# Fitting a minibinder to a ribonuclease P protein

Let's begin with a phenylalanine. It sits on a helix of our target, the ribonuclease P protein component from Tannerella, and two helices of our 93-residue minibinder meet over its ring. Beside it lies a largely hydrophobic stretch of sheet, and beyond that a patch of lysines and arginines.

Here is the target: MTTGETKNQLPKRERLYLKRDLERLFASGQSFIAYPLRVVYCSEPATDRAPGVAILASAPKRRVRHAVDRNRIKRLIREAYRTRKTPLTERCALHGRYLHIGFMYVGNDLPTHAAIEKAMHKAVSQILQKTT

And here is the starting binder: DDDFDFDFDDDDFDEGERLFFLAMYLRWILAPYNKDELKARMRKKGLSPAELLREVAAARFAELGEKRRKANQKQFDKHFPRLLKIAERYLSQ

Predicted starting complex, target first:
């Protein structure tokens, strides 16, 4: 039996967690809304690590009271990204670049799966348009 | 230009998520100015980075209703040391 299912988590190199990367995202990042997501991103030439994309998904307690719902929203964001990341990862590999993206849930209600998918499509398209 | 309504003290946040929200909070606080304007304001008024950050935050919170203003002031004060470090690096670049 093959294990044909992939975990819904991103590999560690695709997770945005290093303090310096997050601070650079603040200092140099560009931001836009793809409702119900706020998206912040920053691109830079790769140096000592392999080029590629790293993301962070978040869902704040003030928007979403219950932890199970916050975790579901973060999972929906990661799943929507994972199925749409290839143009971004290929572009980064081709041009030798890092791309760091923060996704922040800013919706007023619990989102549908479709709403997150639509927002992610818009977000990826806009990042591709705005970066090399 | 939107209200900031994220909770930094969420027990479910890991280090990266907390840092991300603090950075986005600072970004919202500083949004009315670009970096050069902030530096010019410090020079003109003789402010340290800490004094600048407190002044800009107070002006930002004054745009909110009373309940939100007090909540933001409390949250800002609690996280001020980390917010200041991020702001100092931003202003030094």
């Amino acid at each position: 039996m093959t294990t044909g299912e992939t975990k819904n988590q991103l590999p560690k190199r695709e997770r945005l967690y290093l303090k310096r990367d997050l601070e650079r995202l603040f200092a140099s990042g560009q931001s836009f809304i793809a409702y119900p997501l706020r998206v912040v991103y920053c691109s830079e030439p790769a140096t000592d690590r392999a080029p590629g994309v790293a993301i962070l998904a978040s869902a704040p307690k003030r928007r979403v009271r219950h932890a199970v719902d916050r975790n579901r929203i973060k999972r929906l964001i990661r799943e929507a990204y994972r199925t749409r990341k290839t143009p971004l990862t290929e572009r980064c590999a081709l041009h030798g670049r890092y791309l760091h993206i923060g996704f922040m849930y800013v919706g007023n209600d619990l989102p549908t799966h479709a709403a997150i998918e639509k927002a992610m499509h818009k977000a990826v398209s806009q990042i591709l348009q705005k970066t090399t | 230009d939107d209200d900031f309504d994220f909770d930094f003290d969420d027990d479910d946040f890991d280090e990266g998520e907390r840092l991300f929200f603090l950075a986005m909070y600072l970004r919202w606080i500083l949004a009315p100015y670009n970096k050069d304007e902030l530096k010019a304001r410090m020079r003109k008024k003789g402010l340290s980075p800490a004094e600048l950050l407190r002044e800009v935050a107070a002006a930002r919170f004054a745009e909110l209703g009373e309940k939100r203003r007090k909540a933001n002031q409390k949250q800002f004060d609690k996280h001020f040391p980390r917010l200041l470090k991020i702001a100092e690096r931003y202003l030094s670049q």

Every structure and binding effect we discuss is predicted by computer, and none is measured in a laboratory.

The binder lays helix 1 across the site, brings helix 4 up to that phenylalanine, target F26, and runs an acidic loop past target K61 and R70. A script chooses the substitutions, making each variant from the current lead, our best design so far. Substitutions are always in the binder.

## 1. Position 23

We start with A to I at position 23, in helix 1, where the alanine rests against target F26. The substitution is expected to help, and this variant becomes the current lead.

Isoleucine keeps that contact and reaches target L22 too, probably filling hydrophobic space that a methyl group leaves open. Binder E17 and F20 also gain contacts with target S58.

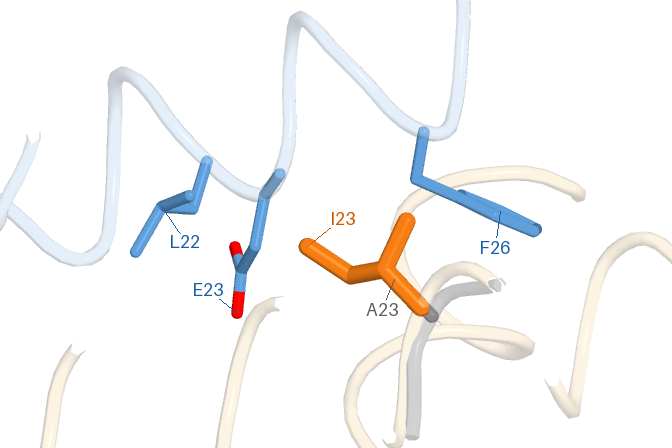
A to I at position 23 beside target L22, E23 and F26, with the old side chain gray, the new one orange and target residues blue. These views use one predicted model apiece and draw its polar contacts as dashes; only those that persist from model to model count as bonds in the text.

## 2. Position 10

Next comes D to N at position 10. This loop aspartate lies against target K61, hydrogen-bonds to its backbone and forms a salt bridge with target R70. Predicted binding hardly moves, so we keep the current lead.

Asparagine still touches target K61 but loses both polar interactions. Binder D7 picks up a hydrogen bond to that backbone, which may compensate.

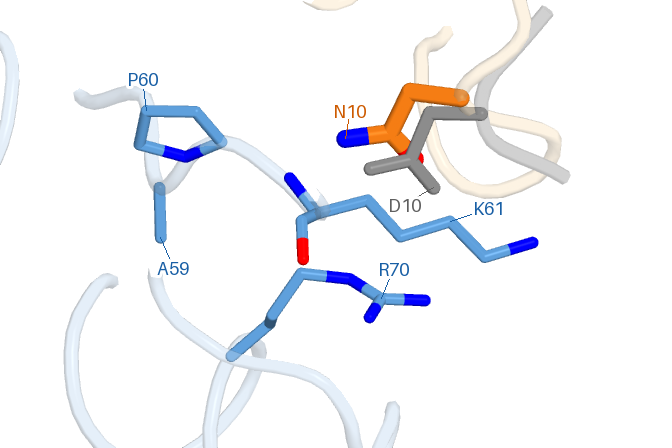
D to N at position 10, near target K61 and R70.

## 3. Position 20

Now consider F to H at position 20. This helix 1 ring nestles among target L22, L25, L56, S58, G102 and M104. By the model, the variant is far less likely to bind, and we discard it.

No reliable binding arrangement emerges, so we have no new contacts to inspect. Presumably the polar histidine ring is costly to bury in such a hydrophobic pocket.

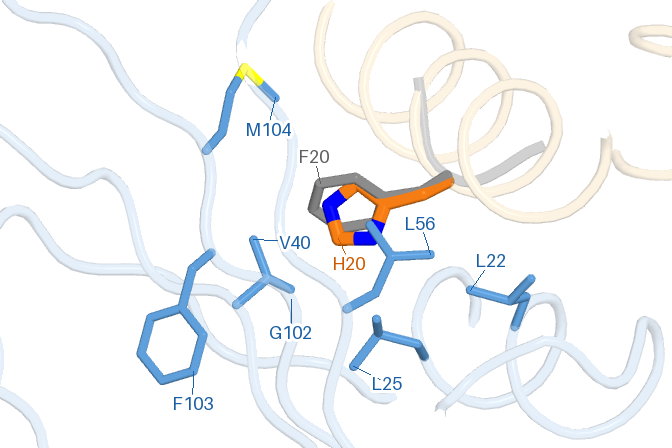
F to H at position 20, superimposed on the earlier design's pose among target L22, L25, L56 and M104.

## 4. Position 3

Back in the loop, we try D to Y at position 3, where the aspartate only grazes target R62. The expected effect is neutral, and the current lead stays.

Tyrosine finds no lasting partner on the target, which suggests this position is peripheral.

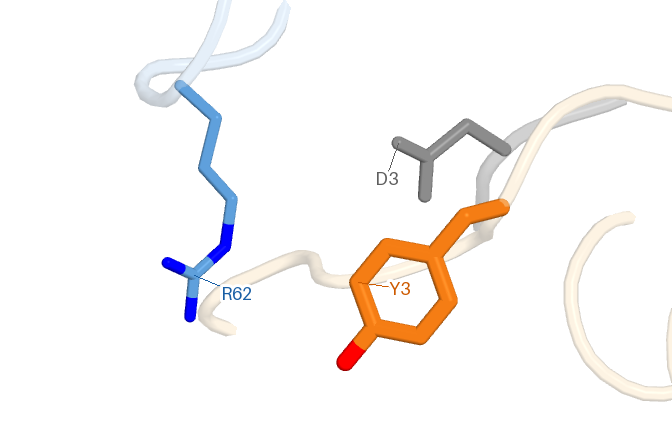
D to Y at position 3, with target R62.

## 5. Positions 6, 20 and 27

This variant combines F to L at position 6, F to L at position 20 and R to K at position 27. Binder F6 currently has no stable contact, F20 fills its pocket, and R27, in helix 1, leans on target F26 and hydrogen-bonds to the backbone of target F26 and G29. Together they are predicted to leave stability about unchanged, and none is kept.

Binder L6 stays unengaged, L20 retains only target L56, G102 and M104, and K27 preserves the hydrogen bonds. The loop trades a salt bridge with target R70 for one with target R63. Conserving each side chain's character may be what makes this tolerable.

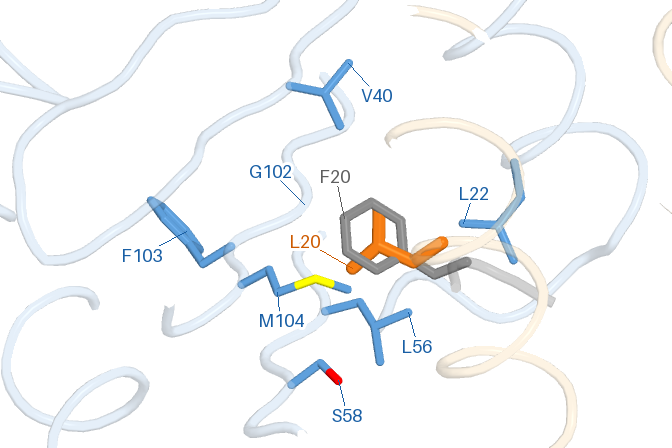
F to L at position 20, among target L22, L56, G102 and M104.

## 6. Position 90

Over in helix 4, we make Y to F at position 90, whose ring touches target F26 and A27. The model finds binding about as likely as before, so tyrosine stays.

Phenylalanine makes the same contacts, implying that the hydroxyl adds little.

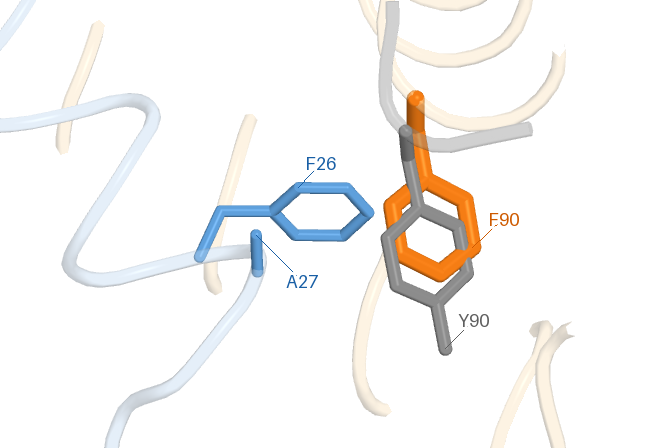
Y to F at position 90, beside target F26 and A27.

## 7. Position 10

What about D to E at position 10, lengthening the side chain that engages target K61 and R70? It is expected neither to help nor to hurt, and we leave it behind.

Glutamate holds no consistent target contact. Since asparagine is also tolerated, this aspartate's interactions seem dispensable.

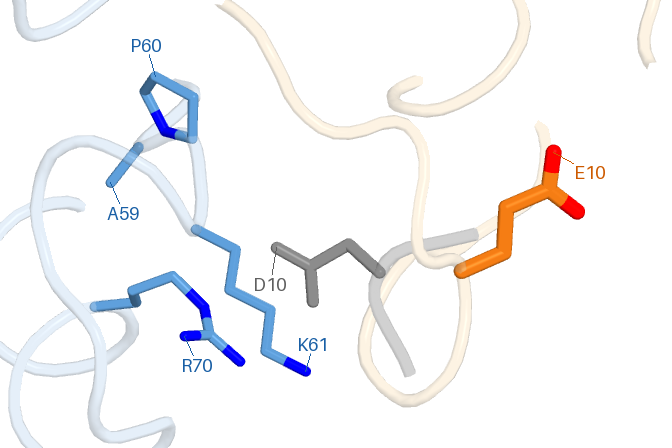
D to E at position 10, with target P60, K61 and R70.

## 8. Positions 13, 17 and 86

Here we have F to D at position 13, E to A at position 17 and I to Y at position 86. Binder F13, in the loop, touches target P60. Binder E17, in helix 1, hydrogen-bonds to target S58 and pairs with target K74, while binder I86, in helix 4, meets target E23 and F26. The combination is predicted to destabilize the complex and is dropped.

The binder shifts. Its D13 disengages, its A17 just brushes target L56, and its Y86 hydrogen-bonds to target E23 but leaves target F26. Losing the glutamate's polar partners is a plausible cause, though we cannot separate the substitutions.

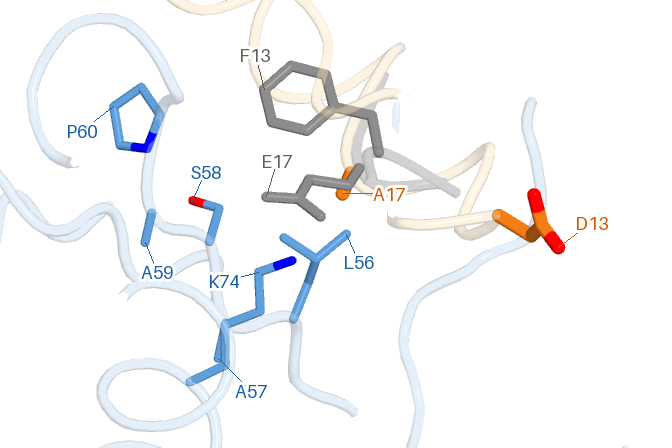
E to A at position 17 and F to D at position 13, with target S58, P60 and K74.

## 9. Positions 24, 27 and 86

Take M to L at position 24, R to D at position 27 and I to R at position 86. The helix 1 methionine covers target R38, V40 and M104, the arginine holds the target backbone at F26 and G29, and the isoleucine touches target E23 and F26. Binding becomes less likely, by the model, so the current lead stands.

In a shifted arrangement, binder L24 loses target V40, binder D27 hydrogen-bonds to target S31, and binder R86 takes over the backbone bonds. A charged aspartate cannot donate to carbonyls, and the rearrangement may be costly, since binder E17 also lets go of target S58.

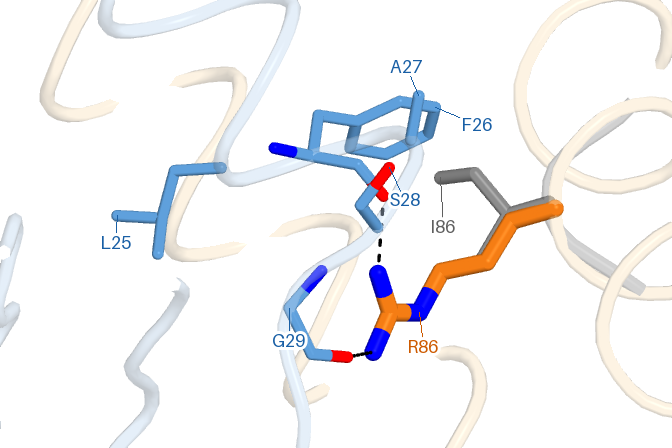
I to R at position 86 near target F26 and G29, with the old binder superimposed on the new pose.

## 10. Positions 30, 89 and 90

Next are L to F at position 30, R to F at position 89 and Y to N at position 90. Binder L30, in helix 1, skims target F26. In helix 4, R89 forms a salt bridge with target E23, close to the like-charged target K19, and Y90 covers target F26 and A27. We expect this set to hurt, and it goes no further.

Binder F30 settles against target F26, while binder F89 and N90 still touch their predecessors' partners. But the salt bridge is gone, as is the ring at position 90, and either loss could matter.

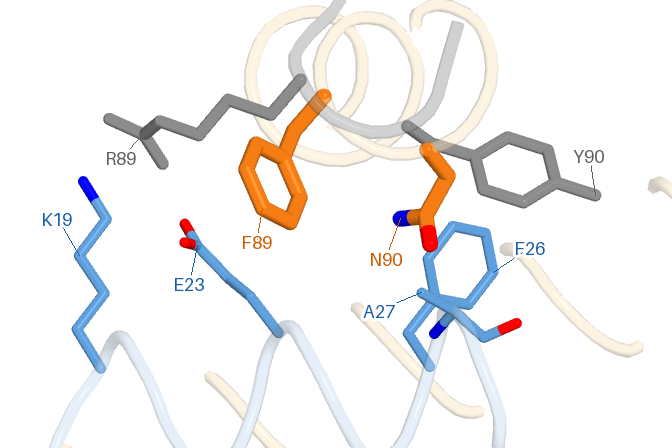
Y to N at position 90 and R to F at position 89, with target K19, E23, F26 and A27.

## 11. Positions 10 and 23

We now pair D to E at position 10 with I to W at position 23. The aspartate engages target K61 and R70, and the isoleucine spans target L22 and F26. The prediction is a less stable complex, so neither is kept.

The glutamate again disengages. Tryptophan keeps target F26, bonding to its backbone, and reaches target S31 and V40. The binder moves, and its F20 loses target L22 and L25. Because the glutamate alone is neutral in variant 7, tryptophan's bulk is the likely cause.

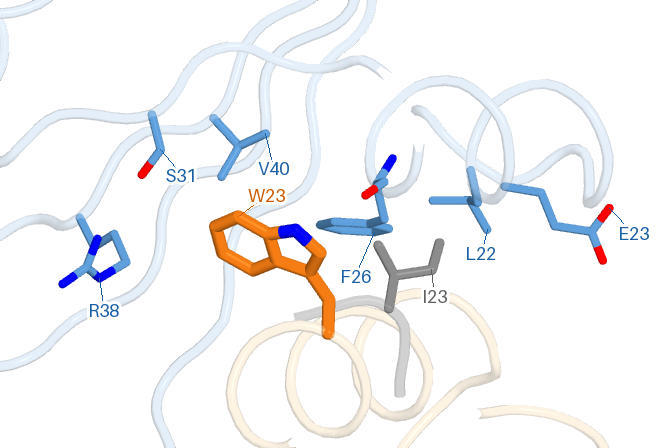
I to W at position 23, among target L22, F26, S31 and V40.

## 12. Positions 21 and 72

Our next pair is F to L at position 21 and N to A at position 72. The helix 1 phenylalanine touches target P60 and M104, while the helix 4 asparagine has no regular target partner. This variant is more likely to bind, by the model, and becomes the current lead.

Leucine keeps only target P60, and alanine stays off the interface. The loop gains contacts with target K61, including a salt bridge from binder D10, while binder M24 loses target M104. These mixed changes don't clearly explain the gain.

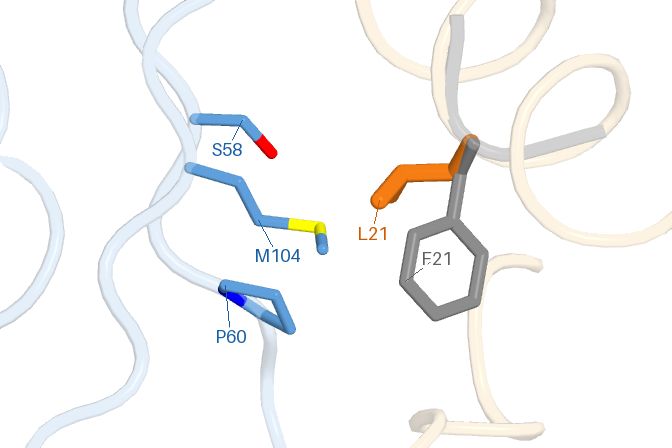
F to L at position 21, with target S58, P60 and M104.

## 13. Positions 13, 16 and 71

Then come F to V at position 13, G to A at position 16 and A to R at position 71. The phenylalanine lies on target P60 and K61, the helix 1 glycine scarcely reaches target Y17, L22 and L56, and the helix 4 alanine has no lasting contact. The trio is predicted to stabilize the complex, and we carry all three forward.

Binder A16 now rests on target Y17. Binder V13 merely grazes target K74, and binder R71 sits near the like charge of target R62. Alanine's added contact and its preference for helices offer a possible explanation, but no variant isolates it.

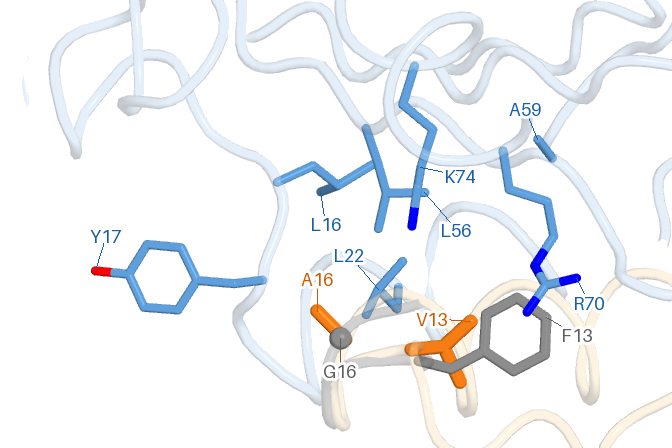
G to A at position 16 and F to V at position 13, with target Y17, L22, L56 and K74.

## 14. Positions 35 and 70

Consider K to R at position 35, in helix 2, with K to A at position 70, in helix 4. Neither lysine consistently touches the target. Modelled binding is essentially unchanged, and we retain the current lead.

The replacements are equally unengaged, which probably explains the result.

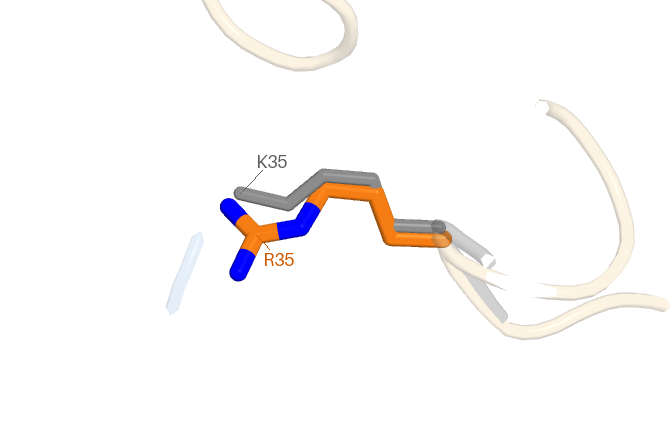
K to R at position 35, with no target residue close enough to draw.

## 15. Positions 16, 20 and 27

Within helix 1, we combine A to D at position 16, F to L at position 20 and R to W at position 27. The alanine touches target Y17, the phenylalanine fills the pocket, and the arginine bonds to the target backbone. These substitutions are expected to hurt badly, and we reject them.

Binder D16 puts a charge against target Y17 and L56, and binder L20 retains only target L56. Tryptophan spreads over target F26, G29, Q30, S31 and V40 without the hydrogen bonds. Leucine is tolerated in variant 5, so its new companions, or the combination, are probably responsible.

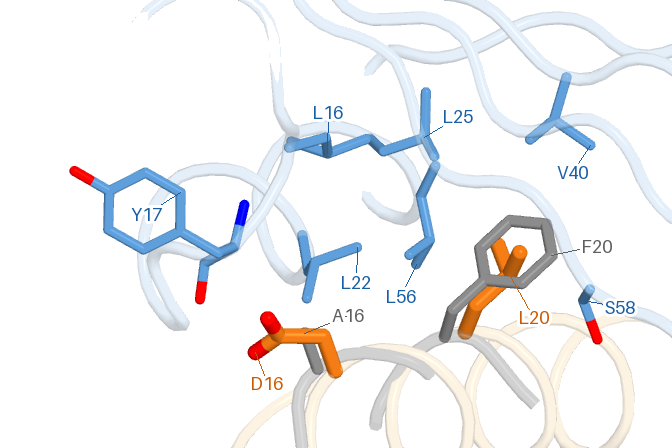
F to L at position 20 and A to D at position 16, with target Y17, L22, L25 and L56.

## 16. Positions 19 and 59

Now we try L to R at position 19 and A to E at position 59. The helix 1 leucine lies along target K19 and L22, and the helix 3 alanine is off the interface. The complex is predicted to be about as stable, so the current lead remains.

Arginine keeps both contacts, perhaps through the hydrocarbon part of its side chain, and glutamate finds no target partner.

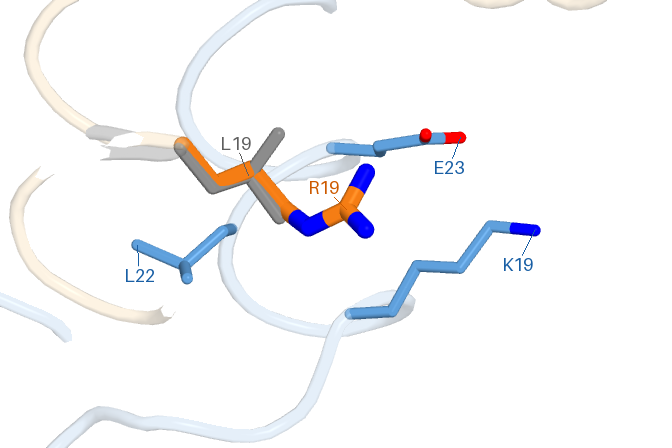
L to R at position 19, beside target K19, L22 and E23.

## 17. Positions 12 and 90

Here we make D to I at position 12 and Y to D at position 90. The loop aspartate forms a salt bridge with target R70, and the tyrosine covers target F26 and A27. The model makes this variant less likely to bind, and we set it aside.

Isoleucine touches target A67 and R70 without pairing charges, and binder D90 keeps only target F26. The missing salt bridge, the missing ring or both may be responsible.

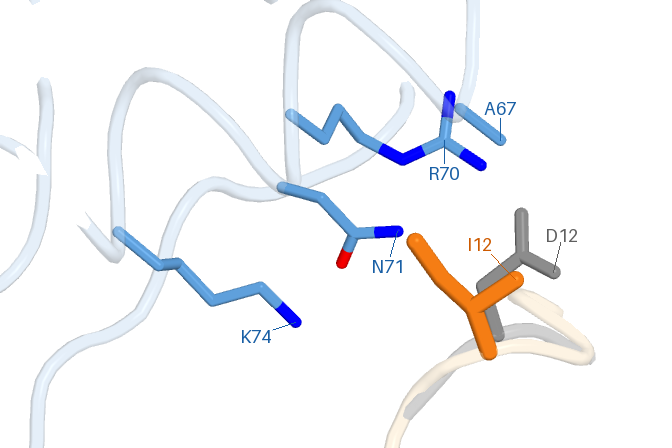
D to I at position 12, with target A67, R70 and K74.

## What this target wants from a binder

The best design overall is variant 13: DDDFDFDFDDDDVDEAERLFLLIMYLRWILAPYNKDELKARMRKKGLSPAELLREVAAARFAELGEKRRKRAQKQFDKHFPRLLKIAERYLSQ

It carries V13, A16, L21, I23, R71 and A72 and, by the model, is far more likely to bind than the starting design, with a confidently predicted interface.

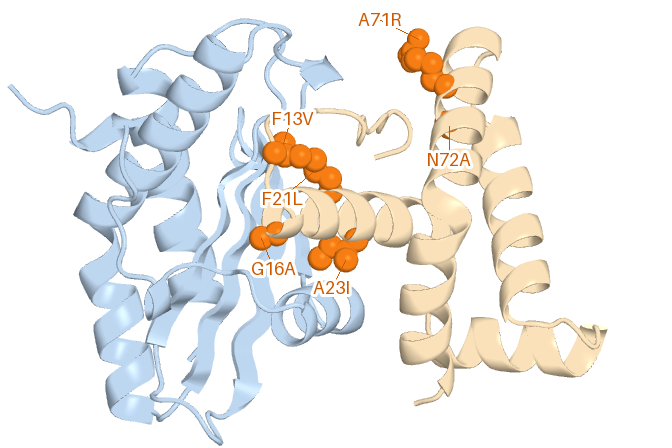
The whole final complex, with the target pale blue, the binder pale orange and side chains that differ from the start as orange spheres.

The predictions favor a hydrophobic center on helix 1. Position 20 wants a nonpolar side chain for the pocket around target L56 and M104, with phenylalanine filling it more fully than leucine. Position 23 suits isoleucine, spanning target L22 and F26. Binder A16, L21 and M24 fit alongside, though that evidence comes from combined substitutions.

Around target F26, they favor a long, positive hydrogen-bond donor at position 27, isoleucine at 86 and an aromatic ring at 90. Combined variants also suggest keeping binder D12, E17 and R89 opposite target R70, K74 and E23, respectively, whereas positions 3, 10 and 19 look permissive.

And they argue against a polar residue at 20, great bulk at 23 and, more tentatively, acids at 16, 27 or 90.